The target is a zinc-finger domain-containing protein from Pseudomonadota.

Target sequence: MLQTGTTTPNAQKQTQVTKKDLPLHCPMPNMSLWDSHPRVFLPIEQATEGKIKCPYCGTDYHLS

Starting antibody Fv: VH: QVQLQQSGPRLVRPSQTLSLTCAISGDSVSSSDGPWSWIRQSPSRGLEWLGRTFIIVIVDNKYAVSVESRITVNPDTSRNQFTLQLNSVTPEDTALYYCARFQSSGGGTVYIKYWGQGTLVTVSS VL: QSALTQPASVSGSPGQSITISCTGTSSNIGSGRKVHWYQQHPDKAPKVLLYENSKRASGVSSRFSGSKSGNTASLTISGLQAEDQADYHCQSWDIETDAVFGGGTKLTVL

Computed backbone of the complex, before any changes:
């Protein structure tokens, strides 16, 4: 299940992203200010199977 | 359970490099959970974040602006540790140095759950 | 100068309640940013007390509570006890830097 846009993060969710979201950073632009960790860029194009996890909040990203 | 054990010299002369090591047990420095950080504490500045490292696909480092021209933090996966090097020290770098690991809260933020024991480093002639 | 402002010291008598403030800006405390609190006894590393403004870390007494309003976070200790005598540090994440801390508050139990 893809989750994008403005939401309140509450769990370890998988978020699918596309080339339009690159370069990927967490939190993404559509995420609310409720995410209060520093912005971090995630090199998902170099990641195994296009999957990467944010080291701050634990959000899993998948490049489709 | 994660434990952080610090080592390194306690007296450093001005203009030299301060080097500290933080050995990790109970987890891997390459873990995707929380950044590995160095924090120092002095009476005049209180607690001060210096920098952090983590490994996702590649090593990713970020440092405080106040020290970024002089600091290096490196992970070492073969020894399961991470290091601090602070070049060109002055007496103003005298402080109690901690290594630390942040932990995801589950609510979109991180806090410091694991601290090393602290190393008091004195910079003087 | 610390990025977050805390009183340098606070005192109270056993059984009383005290509150320690932590004031910053919209970039580090306001607008949904989360504040964490650490307790530090002499010669010990800090230990997390509260996270996400008000959630208690494992093993922390319900006498410790936290709140946030605007750009100010508050730590309240009710039923003050001698062992509460320690330094207390607030911490948040600044949008442009990383972890930022208050200057610390020394709590004396009289």

All structures and binding outcomes here are computed predictions, not measurements.

## Candidate 1

Heavy-chain R52->W and G108->N (numbered sequentially along each chain) replace two hydrogen-bonding residues: R52 bonds to target Y56, and G108 pairs backbone to backbone with target S36. Compared with the reference, the best design so far and initially the starting Fv, they produce looser predicted binding.

No reliable pose emerges. Tryptophan may be unable to reproduce arginine's bond, or the loop may need glycine's flexibility.

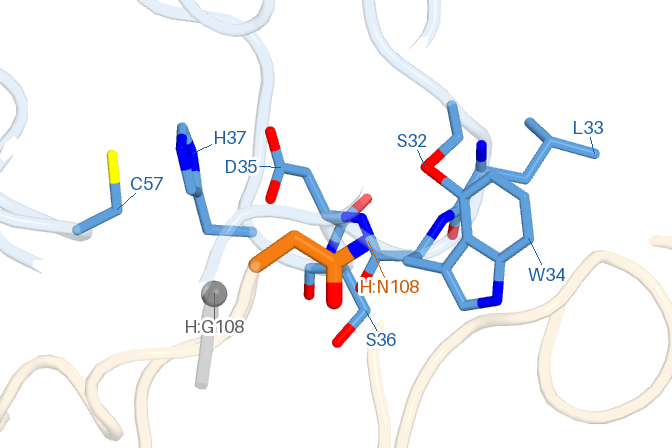
Heavy-chain G108->N laid onto the reference pose, with the old residue gray, the new one orange and target residues, including D35, S36 and H37, blue. In every panel, a dashed line is a polar contact in that particular model; the text goes by what most predictions agree on, which may be fewer bonds.

## Candidate 2

Heavy-chain F54->E and G108->D put acids in place of a ring lying against target V40 and P55 and the glycine bonded to target S36. The change decreases predicted affinity.

The modelled placement is uncertain. A charge probably suits the nonpolar patch poorly, though glycine's replacement may also contribute.

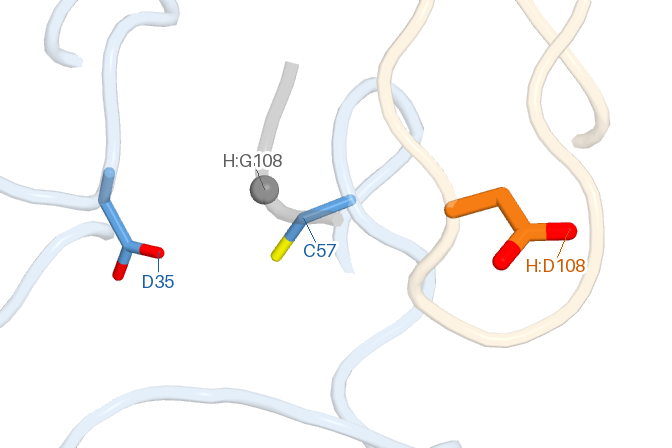
Heavy-chain G108->D laid onto the reference pose, with target D35 and C57.

## Candidate 3

Light-chain S31->G removes a side chain with no consistent target contact. The prediction is a probable wash.

Glycine makes no lasting contact either, suggesting that the serine contributes little. The reference stays the same.

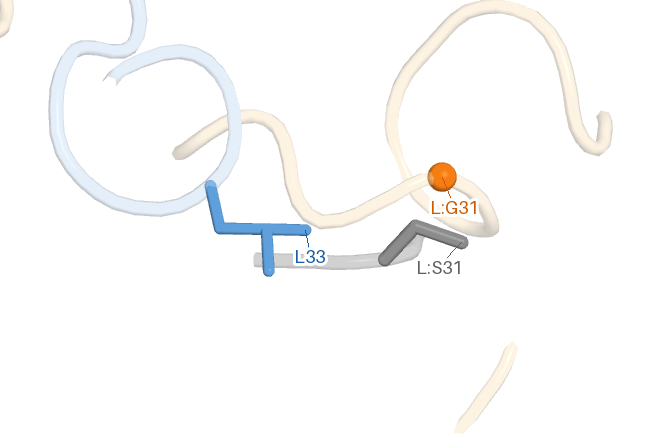
Light-chain S31->G with target L33.

## Candidate 4

Light-chain G32->L and R33->M alter a glycine that grazes target W34 and S36 and an arginine resting on S36. This pair is predicted to roughly match the reference.

Leucine reaches target D35, while methionine lies along D35, S36 and H37 and forms a backbone-to-backbone hydrogen bond with D35. The added contacts bring no evident gain, for unclear reasons, and neither mutation is kept.

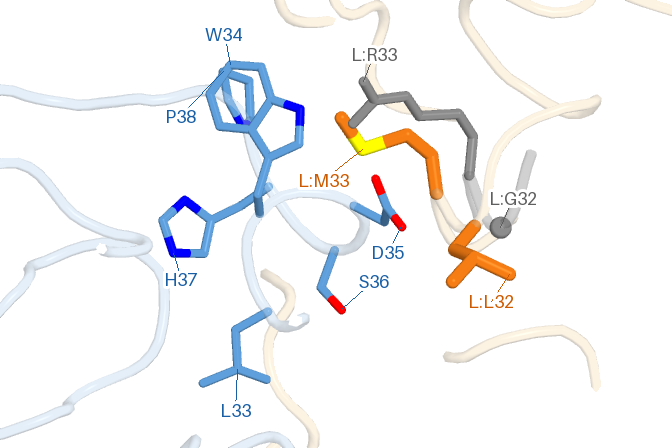
Light-chain G32->L and R33->M beside target L33 through P38.

## Candidate 5

Heavy-chain R52->I removes the group bonded to target Y56, and heavy-chain T109->R enlarges a residue that only brushes target S36 and Y56. Together they give looser computed binding than the reference.

The new contacts cannot be assigned with confidence. Both candidates lacking R52 fall behind, which suggests that its hydrogen bond matters, but each carries a second mutation.

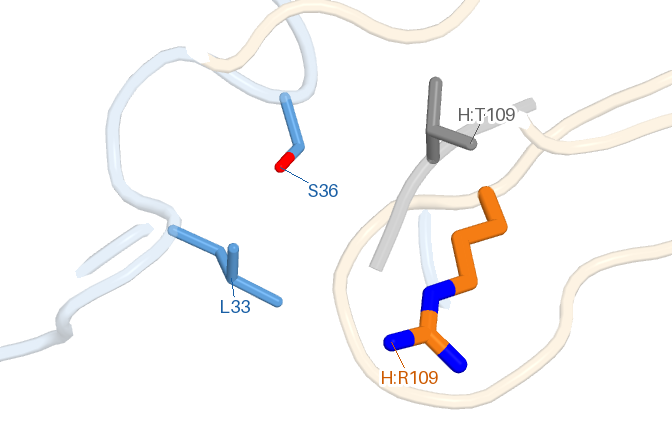
Heavy-chain T109->R with target L33 and S36.

## Candidate 6

Heavy-chain I56->L reshapes a side chain against target I52 and P55, while light-chain R33->Y replaces the arginine on target S36. The change increases predicted affinity, and this candidate becomes the reference.

Leucine keeps the same partners, and tyrosine covers target H37 as well as S36. Light-chain D98 gains a hydrogen bond to target Y56, while heavy-chain G108 loses its bond to S36. The ring's broader surface or leucine's different branching could explain the gain.

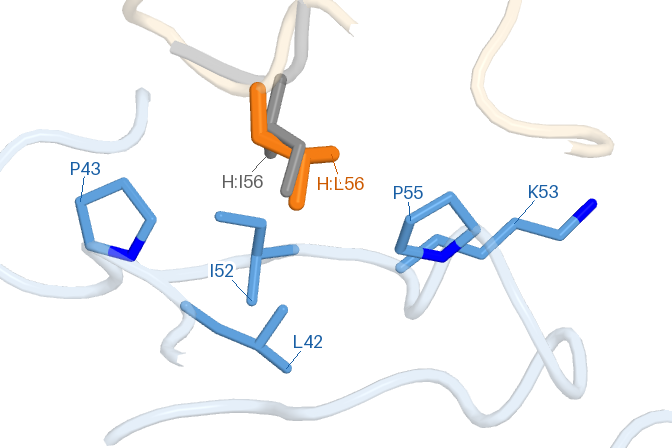
Heavy-chain I56->L among target L42, P43, I52, K53 and P55.

## Candidate 7

Heavy-chain V57->S replaces a valine nestled against target P43, Q46 and A47, and light-chain S31->W enlarges a residue that skims target L33. The models point to a large impairment.

Serine retains only the Q46 contact, while tryptophan settles against target W34. Lost nonpolar packing on P43 and A47 is a plausible cause, although the bulky tryptophan may carry its own cost.

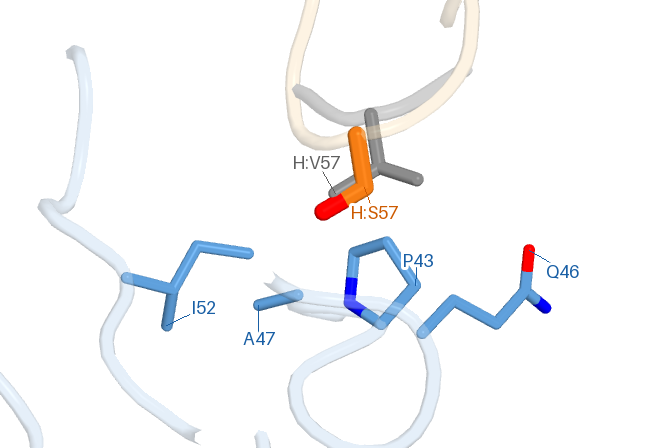
Heavy-chain V57->S with target P43, Q46, A47 and I52.

## Candidate 8

Heavy-chain V57->I adds a carbon beside target P43, Q46 and A47, and light-chain D98->M replaces the carboxylate bonded to target Y56. The pair is predicted to underperform the reference by a wide margin.

There is no trustworthy pose to inspect. Methionine is a poor substitute for aspartate as a hydrogen-bond acceptor, and isoleucine might crowd the valine's site, so either could be responsible.

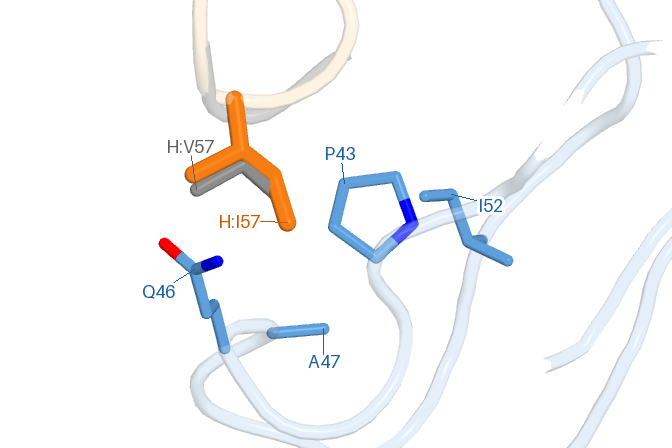
Heavy-chain V57->I with target P43, Q46, A47 and I52.

## Candidate 9

Heavy-chain F54->P removes the aromatic ring on target V40 and P55, and heavy-chain L56->I restores isoleucine beside target I52 and P55. Relative to the reference, they produce much looser predicted binding.

The complex cannot be modelled reliably. Since the starting Fv accommodates isoleucine, proline is the likelier cause: it offers less surface and may distort the backbone.

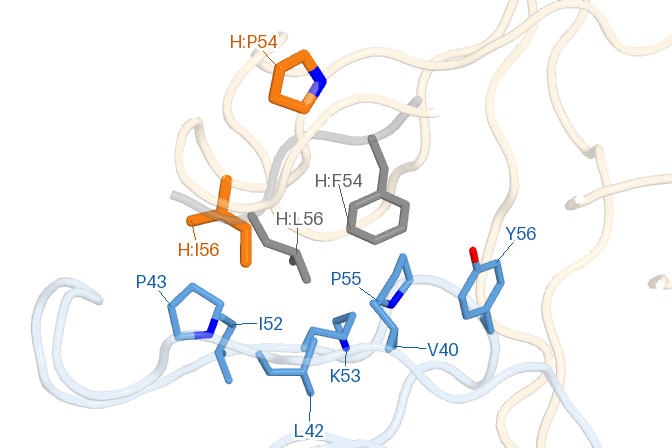
Heavy-chain F54->P and L56->I with target residues including V40, I52, P55 and Y56.

## Candidate 10

Heavy-chain S32->A removes a hydroxyl at the fringe of target K53, C54 and P55. The mutation leaves predicted affinity essentially unaltered.

Alanine still grazes C54 and P55 but no longer K53. The hydroxyl appears dispensable, and the reference is unchanged.

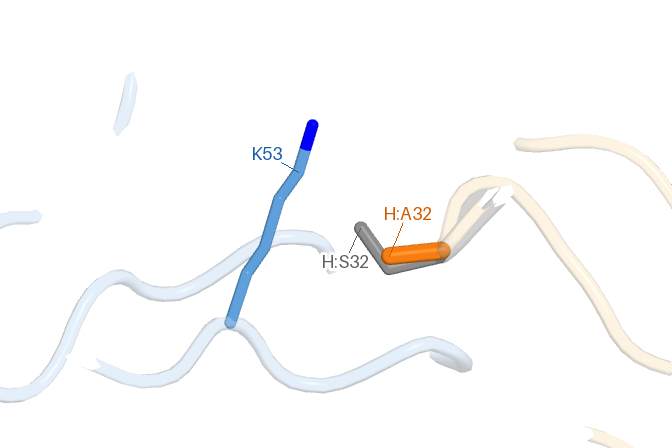
Heavy-chain S32->A with target K53.

## Candidate 11

Light-chain S31->A trims the serine that lightly touches target L33. The computed result is a probable wash.

Alanine has no persistent target contact and is not carried forward. As with glycine, exchanging small residues here seems to matter little.

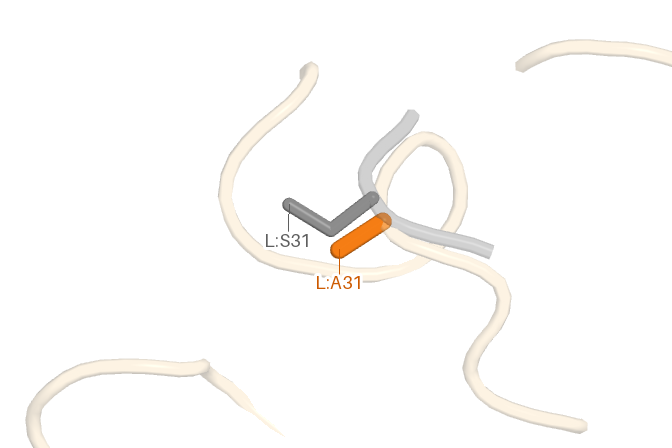
Light-chain S31->A, with no target residue near enough to draw.

## Candidate 12

Heavy-chain V110->S puts a smaller, polar residue where valine leans on target Y56. It is predicted to outperform the reference and takes its place.

Serine hydrogen-bonds to the Y56 backbone. Heavy-chain S104 also gains packing on target C57 and a bond to its backbone, and heavy-chain T109 closes onto target S36. This lone mutation earns the credit, probably because a small hydroxyl-bearing side chain suits the exposed backbone and lets the loop sit closer.

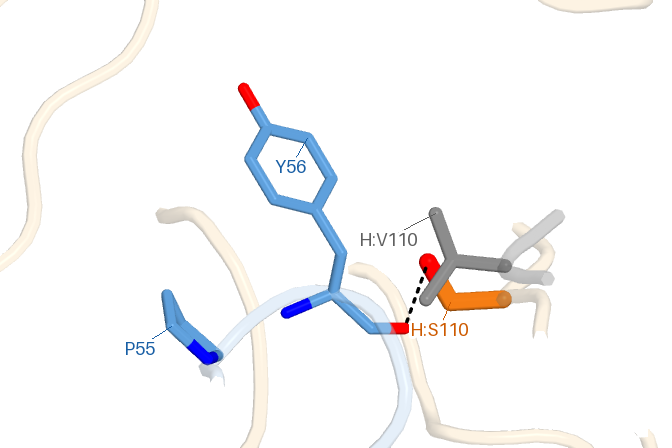
Heavy-chain V110->S with target P55 and Y56.

## Candidate 13

Heavy-chain F54->L shrinks a residue now spanning target V40, P55 and Y56, while light-chain A99->V changes one with no regular target contact. A large impairment is predicted.

Leucine holds only P55, and valine stays off the target. Heavy-chain L56 loses target I52, light-chain K34 loses its backbone bond to target S36, and light-chain D98 stops packing against Y56. The ring may support neighboring contacts, though an indirect effect of valine remains possible.

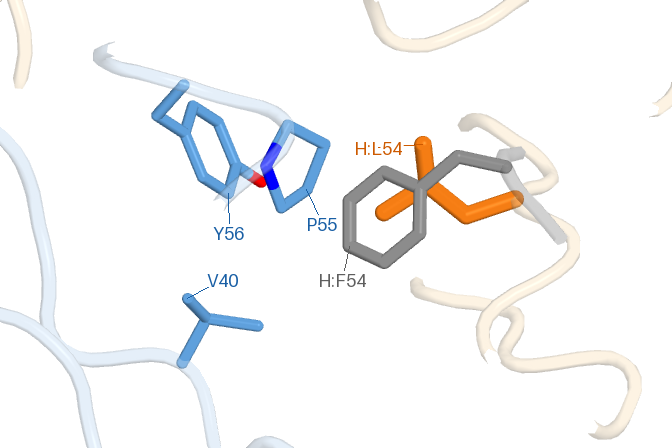
Heavy-chain F54->L with target V40, P55 and Y56.

## Candidate 14

Heavy-chain F54->L again replaces the ring on target V40, P55 and Y56, now with light-chain Y33->N replacing the ring on target S36 and H37. The pair yields looser modelled binding than the reference.

Leucine again keeps only P55, and asparagine just brushes S36. Heavy-chain L56 loses target I52, and light-chain D98 shifts its packing from Y56 to target P38. The recurring losses suggest that leucine cannot fill phenylalanine's space, though neither candidate isolates it.

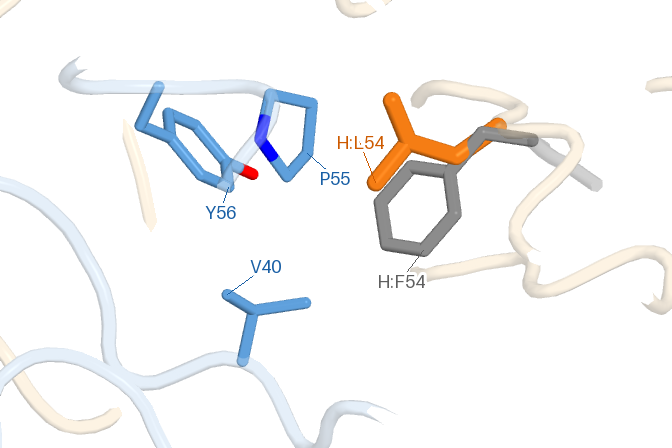
Heavy-chain F54->L beside target V40, P55 and Y56.

## Candidate 15

Heavy-chain P35->I and light-chain W93->F change two residues touching target Y56; the tryptophan also contacts target H37 and P38 and bonds to the S36 backbone. The change increases predicted affinity, and both mutations enter the reference.

Isoleucine covers target P55 as well as Y56, and phenylalanine keeps tryptophan's packing without its hydrogen bond. Heavy-chain S104 gains bonds to the P55 and Y56 backbone, and light-chain Y33 to the H37 backbone. Heavy-chain F54 leaves Y56, while target K53 loses its packing with heavy-chain S32 and its salt bridge with heavy-chain D33. A closer fit around P55 and Y56 may outweigh these losses, but neither mutation can be credited alone.

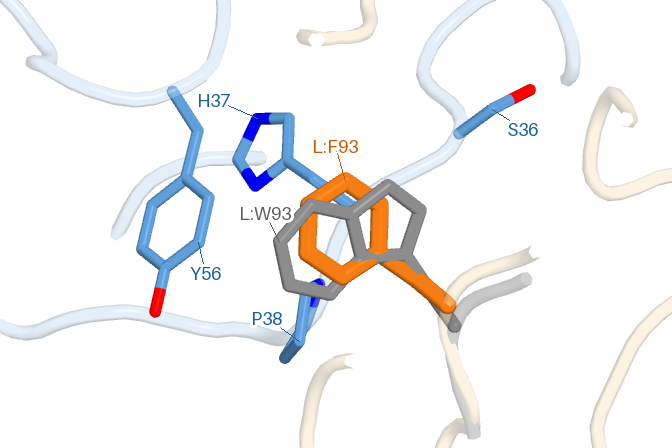
Light-chain W93->F with target S36, H37, P38 and Y56.

## Candidate 16

Heavy-chain G106->Q and S110->Y enlarge a glycine with no stable target contact and a serine now only grazing target Y56. The prediction is a severe impairment, so the reference stands.

Glutamine reaches target P9 and tyrosine presses against Y56, but the pose shifts. Light-chain Y33 gains contact with target D35, while heavy-chain S104 loses its bond to target P55 and its packing on C57, and heavy-chain G108 loses the bond it had regained with target S36. The added bulk probably displaces this loop.

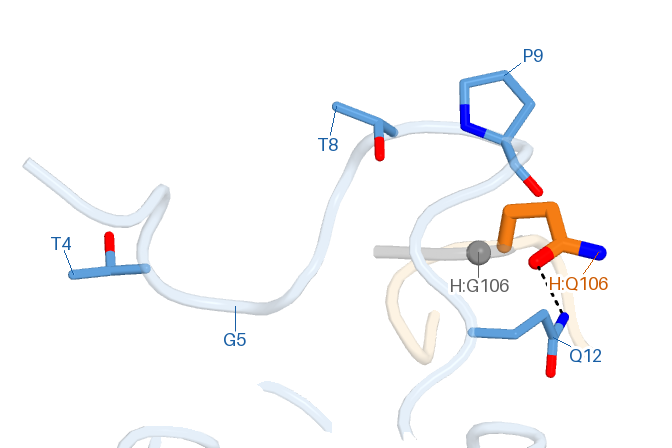
Heavy-chain G106->Q with target T4, G5, T8, P9 and Q12.

## The resulting design

Candidate 15 is the best overall, with far better predicted binding than the start. It carries heavy-chain P35->I, I56->L and V110->S, and light-chain R33->Y and W93->F.

Final sequence: VH: QVQLQQSGPRLVRPSQTLSLTCAISGDSVSSSDGIWSWIRQSPSRGLEWLGRTFILVIVDNKYAVSVESRITVNPDTSRNQFTLQLNSVTPEDTALYYCARFQSSGGGTSYIKYWGQGTLVTVSS VL: QSALTQPASVSGSPGQSITISCTGTSSNIGSGYKVHWYQQHPDKAPKVLLYENSKRASGVSSRFSGSKSGNTASLTISGLQAEDQADYHCQSFDIETDAVFGGGTKLTVL

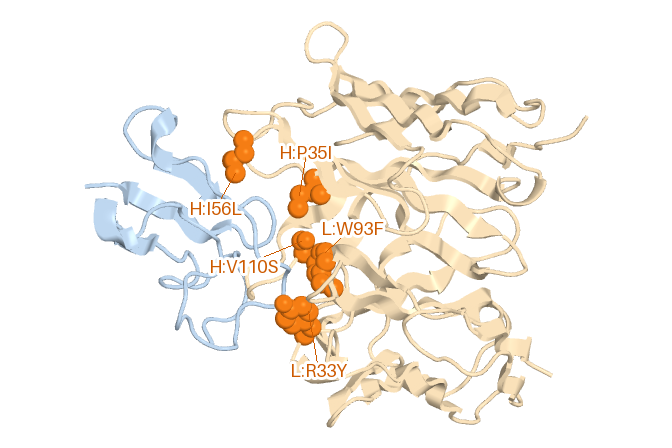
The whole final complex, with the target pale blue, the binder pale orange and side chains that differ from the start as orange spheres.

## What this target wants

The predictions favor nonpolar packing and well-placed hydrogen bonds around target P55 and Y56. In the confidently modelled final interface, heavy-chain I35 touches both, while heavy-chain R52 and light-chain D98 supply polar partners for Y56. The adjoining surface suits an aromatic heavy-chain F54 on target V40 and P55, an aliphatic heavy-chain L56 on target L42, P43, I52 and P55, and a compact heavy-chain V57 on target P43, Q46 and A47.

Along target S36 to P38, the models favor aromatic light-chain Y33 and F93, with light-chain K34 also resting on S36. The third heavy-chain loop does best with small residues: S104, G108 and T109 bond to the target backbone, and serine at position 110 is the only improvement isolated by a single mutation. Light-chain position 31 and heavy-chain position 32 tolerate small substitutions, and the salt bridge to target K53 appears optional.

On the less direct evidence of paired mutations, the predictions argue against replacing heavy-chain F54 or V57, removing the polar partners of target Y56, or adding bulk at heavy-chain positions 106 and 108 to 110.